Interviewer: What is the target, and where does the binder meet it?

Designer: It is a cupin type-2 domain-containing protein. The site spans strands and neighbouring loops, with both hydrophobic and charged side chains. All structures and binding outcomes here are computer predictions, not measurements.

Interviewer: The target sequence is: MSWRWEKLSDCVERRYISGENVTVAQFILKEGCVVQRHSHPNEQITVVLQGLLEFDLGGRRLTAAAGDVVHIPPGVEHEVKAITDAVVIDVFSPPRSDWARGQDSYLRKN

The starting 76-residue minibinder is: MPYEVSAQVFRGRSGKYYFVIRVDERTFVFVLEDGKVKLSYFNDEYADTNYDEEEPDAKAALAVAKEKALEIVAAR

In silico complex, binder last:
Amino acid sequence: MSWRWEKLSDCVERRYISGENVTVAQFILKEGCVVQRHSHPNEQITVVLQGLLEFDLGGRRLTAAAGDVVHIPPGVEHEVKAITDAVVIDVFSPPRSDWARGQDSYLRKN
Amino acid sequence: MPYEVSAQVFRGRSGKYYFVIRVDERTFVFVLEDGKVKLSYFNDEYADTNYDEEEPDAKAALAVAKEKALEIVAAR
Repeated sequence: MSWRWEKLSDCVERRYISGENVTVAQFILKEGCVVQRHSHPNEQITVVLQGLLEFDLGGRRLTAAAGDVVHIPPGVEHEVKAITDAVVIDVFSPPRSDWARGQDSYLRKN
Repeated sequence: MPYEVSAQVFRGRSGKYYFVIRVDERTFVFVLEDGKVKLSYFNDEYADTNYDEEEPDAKAALAVAKEKALEIVAAR
């Protein structure tokens, strides 16, 4: 894995690197982009670097803006909508082995 | 102690402005529409699980947040 931008759709770009215990990813989301409802066993910490996002965490909605940190526990279903253009860093533990296997279709349909 | 107030301004691709105003633990999102600041969203359900619109503190925080948003608009 290299720290290089990958365009997943017209509105989602990702770059990530996985170590032995964590994956760190950065996402660029264009306004109106939706990361479809999904879940994964990985614990997730999202740090919002730029913009305004709406998260739905297990049916609970919250707004996250630049400077906010969102915790998504293992297995919790979530959906994310970019209210404006946004940039985030996601940290996952354990590493996103599903991405390494190409199991990321929820990021490619927005 | 007075409220701790912070504000962030975002501009969408449509040219619409969003004001994210935080008053202590509460978050209010306003939109500038037709020259007026309108409350678009507040975290009634989860980001503030204790938020109750009828609670006196919530009403006071909303008033503070709206005043801040209006101040930002006036400064433009």

What does F10R+Y41T do?

Designer: Predicted binding is reduced. Two aromatic residues on the binder's strands give way to a charged one and a small polar one. Neither the start nor this variant has a reliable placement on the target, so contacts cannot say why.

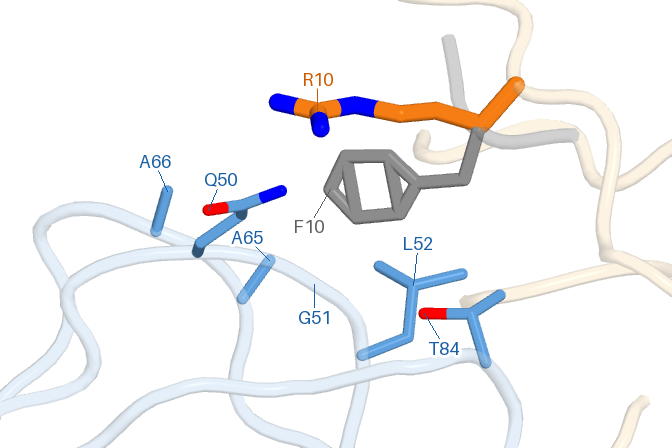
F10R near target L52, A65 and A66, with the old side chain gray, the new one orange and target residues blue. These views use one predicted model apiece and draw its polar contacts as dashes; the text follows the consensus of the predictions, so the two can differ.

Interviewer: And Q8K+S14N?

Designer: It is predicted to be damaging. The binder gains a positive charge on its first strand and an amide in a loop, but its placement stays uncertain.

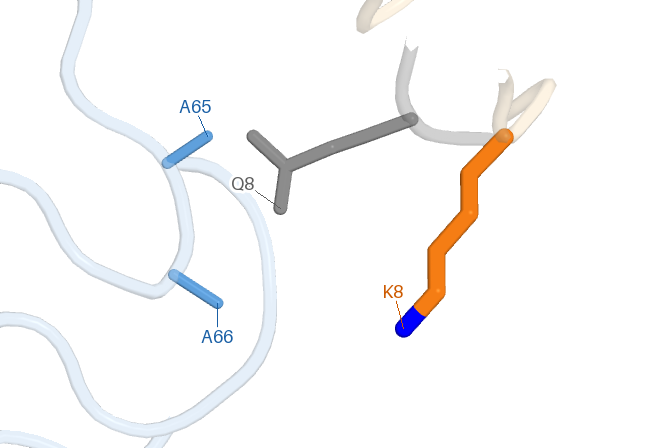
Q8K beside target A65 and A66.

Interviewer: What about V20I+Y41H?

Designer: This also reduces predicted binding. The second strand gets a larger hydrophobic residue and the fourth a smaller ring, with no dependable contacts to interpret.

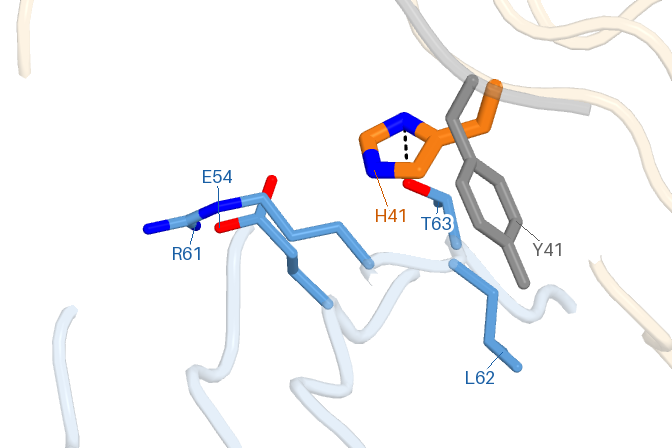
Y41H near target E54, R61 and T63, with the old binder overlaid on the new pose.

Interviewer: How does F10N+R13H fare?

Designer: The pair is predicted to be damaging, so the start remains the baseline. The first strand loses a hydrophobic ring and a positive charge, though the uncertain structure cannot show which matters.

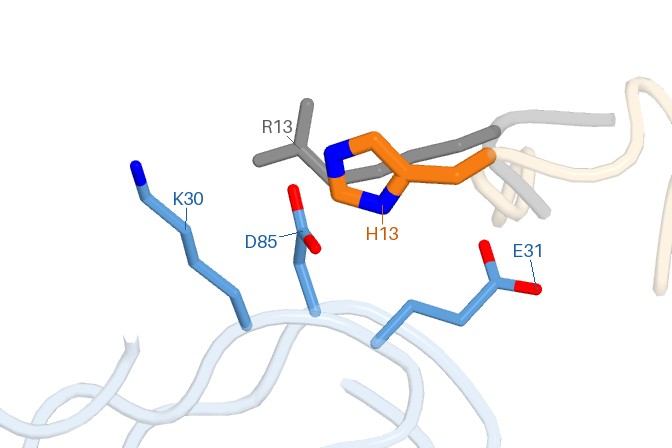
R13H beside target K30, E31 and D85.

Interviewer: What happens with R11K+D57N?

Designer: Predicted binding is improved, and both mutations carry forward. The binder now has a credible placement, yet K11 on its first strand only grazes target T84, and N57 in its helix makes no lasting contact. That leaves the gain unexplained.

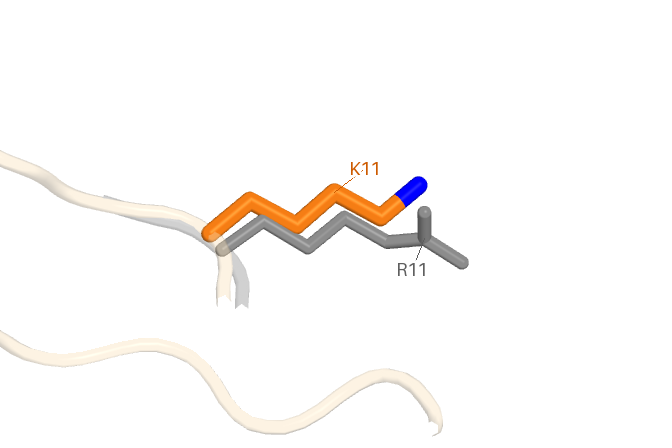
R11K, with no target residue close enough to draw.

Interviewer: From there, Y41H+E45D?

Designer: It is predicted to be advantageous and becomes the baseline. Binder Y41 lies against target R61, L62 and T63 and hydrogen-bonds to the R61 backbone. H41 stays against R61 but bonds to T63, while binder N43 picks up L62. Loop position 45 has no steady contact either way, and neither mutation can take sole credit.

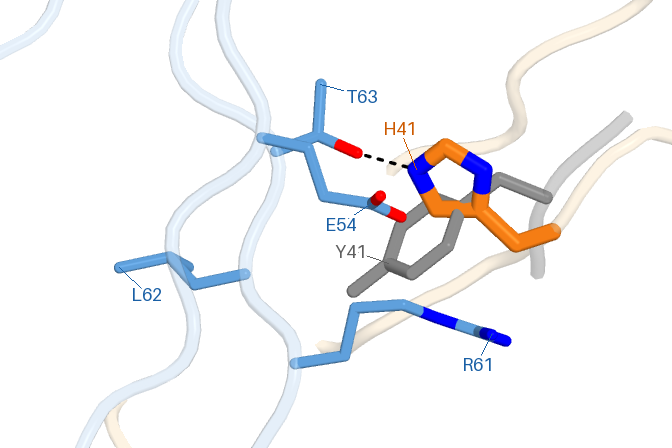
Y41H among target E54, R61, L62 and T63.

Interviewer: What of R26H+D44G?

Designer: Predicted binding improves, and both are kept. Position 26, on the binder's third strand, engages nothing on the target before or after. In the loop, D44 has no steady contact, whereas G44 brushes target E54, R61, L62 and T63. Binder Y46 now rests on R61, and binder N43 leaves L62. Removing a side chain may let the loop settle closer, although glycine is not tested alone.

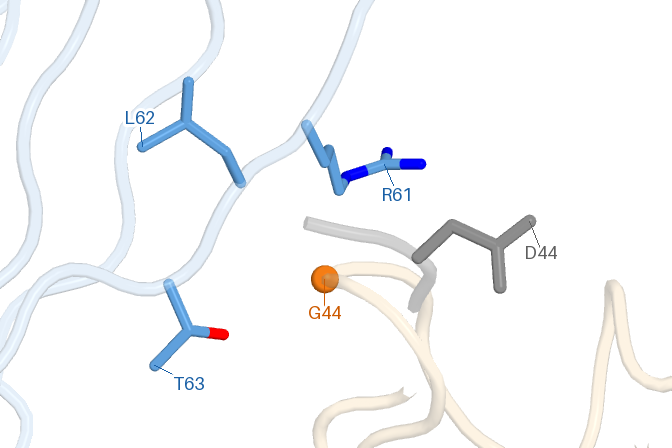
D44G near target R61, L62 and T63, with the old binder overlaid on the new pose.

Interviewer: And Y18L+V29N?

Designer: Predicted binding is greatly reduced. On the baseline's second strand, Y18 covers target L52, I83 and T84, while V29 on the third lightly touches L52 and T63. The variant cannot be placed reliably. A smaller residue and a polar amide plausibly suit this largely hydrophobic patch less well.

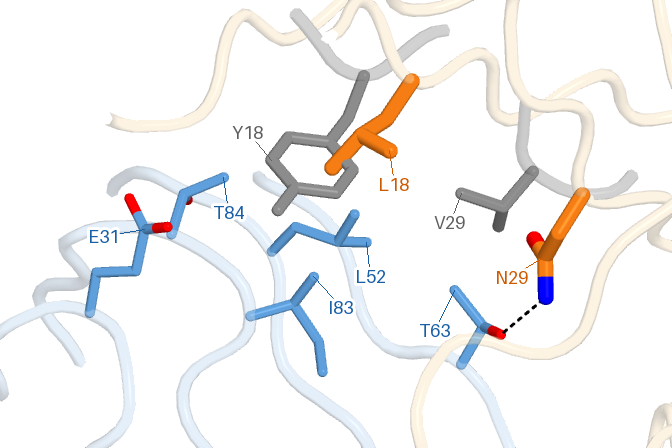
Y18L+V29N near target L52, T63, I83 and T84.

Interviewer: How about D45W+Y46K?

Designer: This step is predicted to be severely damaging. Binder Y46 hydrogen-bonds to target E54 and lies against E54 and R61, while binder D45 grazes R61. The mutations leave no clear binding arrangement, perhaps because they put bulk and positive charge beside that arginine.

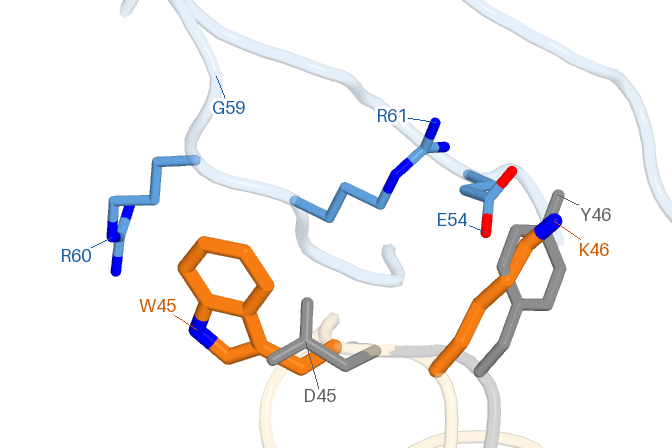
D45W+Y46K near target E54 and R61.

Interviewer: What does H41Y+Y46P give?

Designer: Predicted binding is about unchanged, so the baseline stays. Binder H41, which now hydrogen-bonds to target E54, becomes a tyrosine resting against E54 and I83. Binder P46 keeps contact with target R61 but gives up E54. A gain and a loss may cancel.

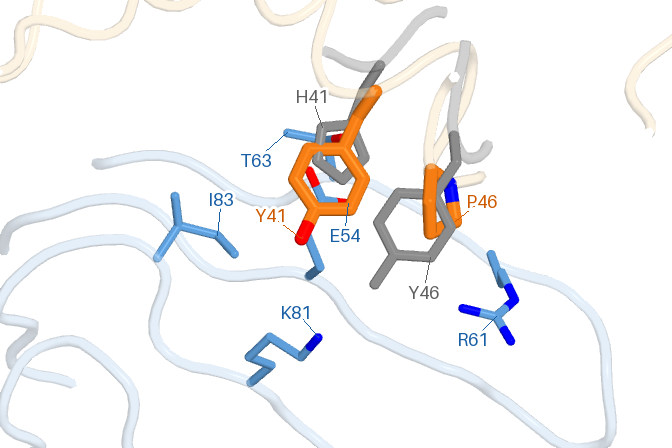
H41Y+Y46P near target E54, R61 and I83.

Interviewer: And Y18E+Y46Q?

Designer: It sharply reduces predicted binding. Binder Y18's packing is replaced by a carboxylate near target E31 and D85, where repulsion is likely. Binder Q46 holds neither E54 nor R61 on the target. The binder also shifts, taking its F10 off target L52 and A65 and moving its Q8 from the backbone of target A66 to those of L49 and G51.

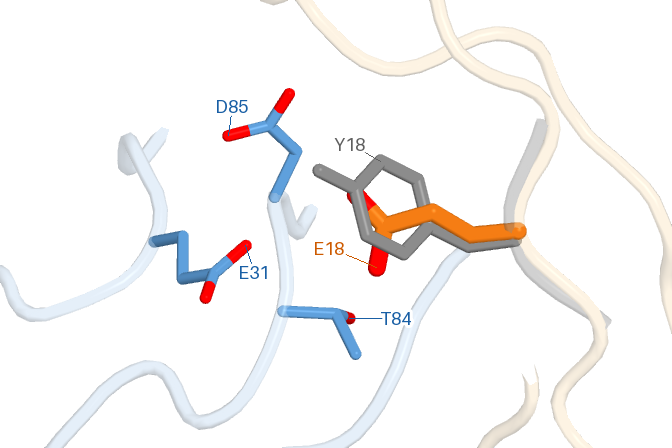
Y18E near target E31, T84 and D85, with the old binder overlaid on the new pose.

Interviewer: What about H41Y+N57D?

Designer: The pair is predicted to be advantageous and joins the baseline, restoring two starting residues. Binder Y41 keeps histidine's hydrogen bond to target E54 and adds packing against E54, T63 and I83. Position 57 still makes no steady contact. The larger ring may fill this site better now that the nearby loop has changed, but a contribution from D57 cannot be excluded.

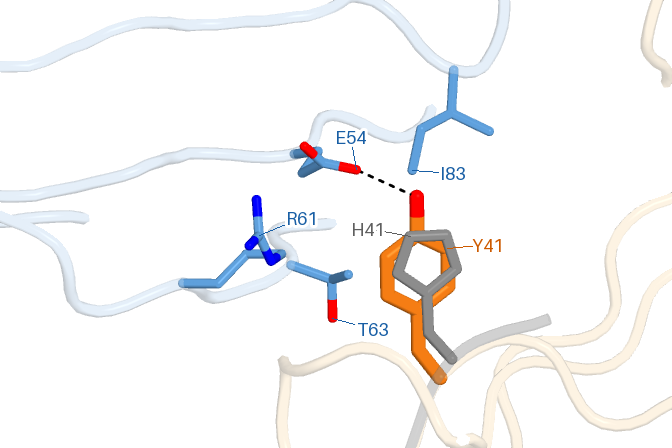
H41Y among target E54, R61, T63 and I83.

Interviewer: How does Q8M+Y18R do?

Designer: Predicted binding falls steeply. Methionine cannot reproduce the side-chain hydrogen bond from binder Q8 to the target's A66 backbone, and arginine brings charge where binder Y18 covers target L52 and I83. Either could explain why the variant has no settled placement.

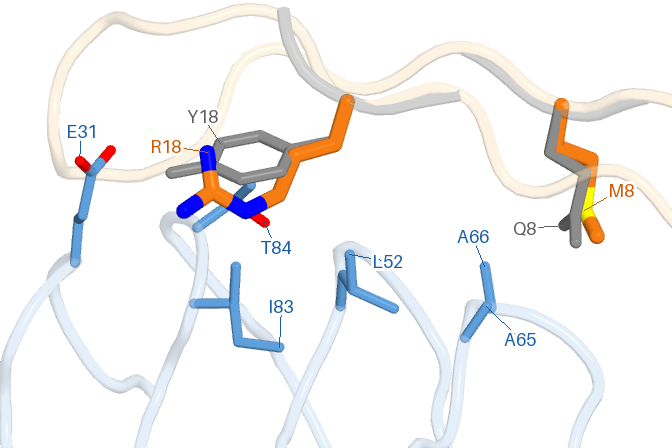
Q8M+Y18R near target L52, A66 and I83, with the variant overlaid on the earlier pose.

Interviewer: And F10L+G12M?

Designer: It is predicted to be strongly damaging. Binder F10 spans target G51, L52, A65 and A66. Leucine keeps the first two and reaches T84, but loses both alanines. Binder M12 presses on target E31, which glycine only skims. Despite new contacts, including a salt bridge from binder R13 to E31, the binder's Y18, V20 and Y41 each lose packing, suggesting a poorer fit across the sheet.

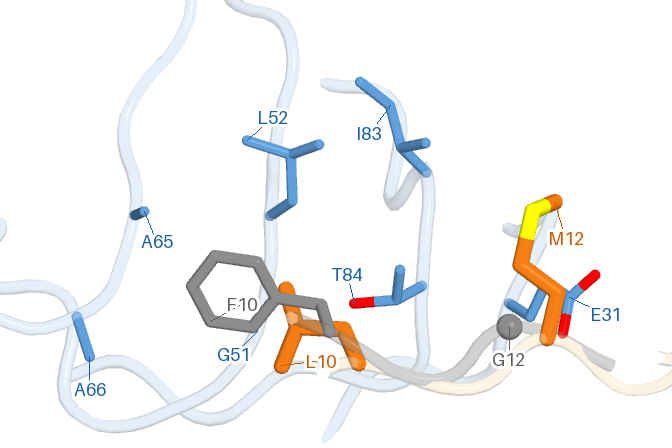
F10L+G12M near target E31, L52, A65 and A66.

Interviewer: What comes of Q8E+G44L?

Designer: Predicted binding is much reduced. Unlike binder Q8, charged glutamate cannot donate a side-chain hydrogen bond to the target's A66 backbone. Leucine may crowd the binder's loop against target R61, L62 and T63. Both are inferences, since the variant's placement is unreliable.

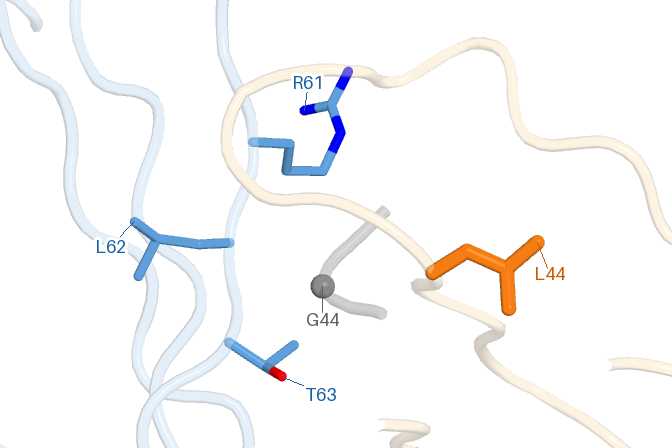
G44L near target R61, L62 and T63, with the variant overlaid on the earlier pose.

Interviewer: What about Y46P+N50V?

Designer: This is predicted to be very damaging. Proline loses binder Y46's hydrogen bond to target E54 and scarcely reaches R61. Binder Y41 also loses its bond to E54, and binder F10 and V20 lose packing. Loop position 50 has no steady contact either way, so proline is the likelier cause, this time without a simultaneous H41Y to offset it.

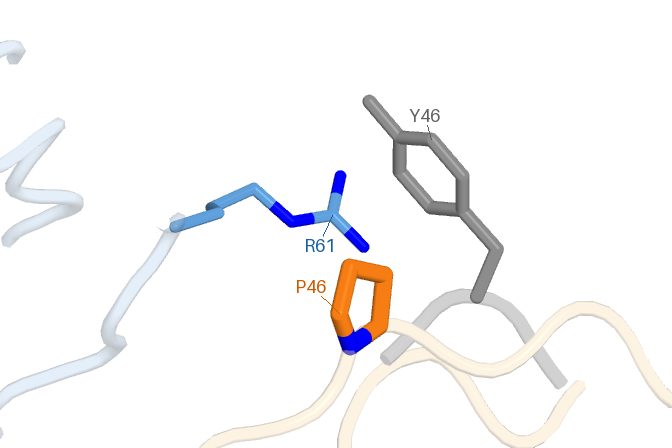
Y46P beside target R61, with the old binder overlaid on the new pose.

Interviewer: And V29W+G44E?

Designer: Predicted binding drops heavily. Two small binder residues that lightly touch the target become large ones, and no trustworthy placement remains. Tryptophan may crowd target L52 and T63, while glutamate may obstruct the loop's approach.

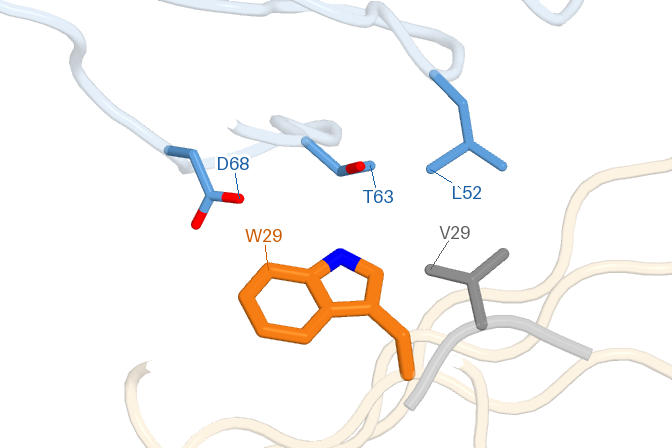
V29W near target L52, T63 and D68.

Interviewer: What does R13K+Y41S do?

Designer: It is predicted to be highly damaging. Binder K13 preserves arginine's contacts with target E31 and its salt bridge to D85. Binder S41, however, hardly reaches target E54 and T63 and loses I83, while binder D45 loses its salt bridge to target R61. The missing tyrosine is the more probable cause.

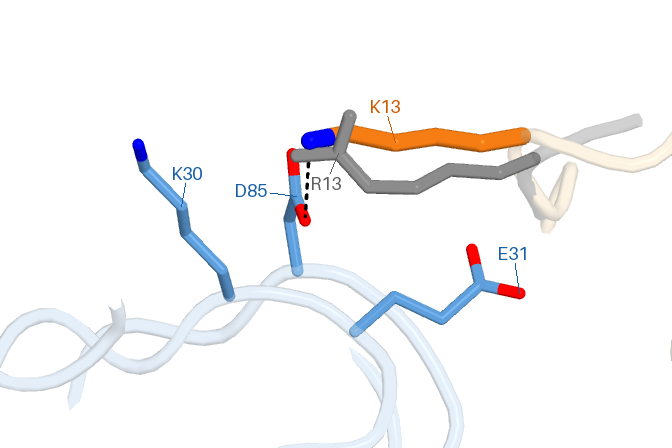
R13K beside target K30, E31 and D85.

Interviewer: Which design comes out best?

Designer: The one carrying R11K+R26H+D44G+E45D. Its predicted binding is far better than the start's, and its interface is modelled with confidence. Its sequence is: MPYEVSAQVFKGRSGKYYFVIRVDEHTFVFVLEDGKVKLSYFNGDYADTNYDEEEPDAKAALAVAKEKALEIVAAR

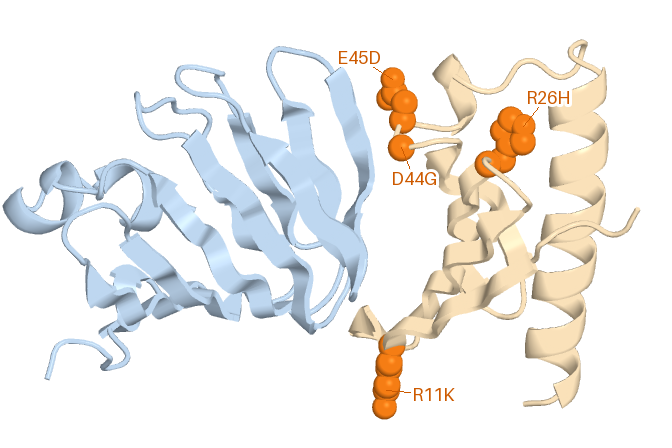
The final complex, with the target pale blue, the binder pale orange and side chains differing from the start as orange spheres.

Interviewer: So what does this target want from a binder?

Designer: The predictions favor hydrophobic cover for target L52 and its neighbours, supplied by the binder's aromatic F10 and Y18 and aliphatic V20. They also favor tyrosines at binder positions 41 and 46, which combine packing with hydrogen bonds to target E54.

Polar partners complete the modelled interface. Binder Q8 bonds to the target's A66 backbone, and binder R13, R22 and D45 form salt bridges with target D85, D68 and R61, respectively.

Because the mutations come in pairs, these preferences are inferred. Still, the predictions favor glycine at binder position 44 and a compact hydrophobic residue at 29. They argue against charge at 18, bulk at 12, 29 or 44, and giving up the interface's aromatic rings.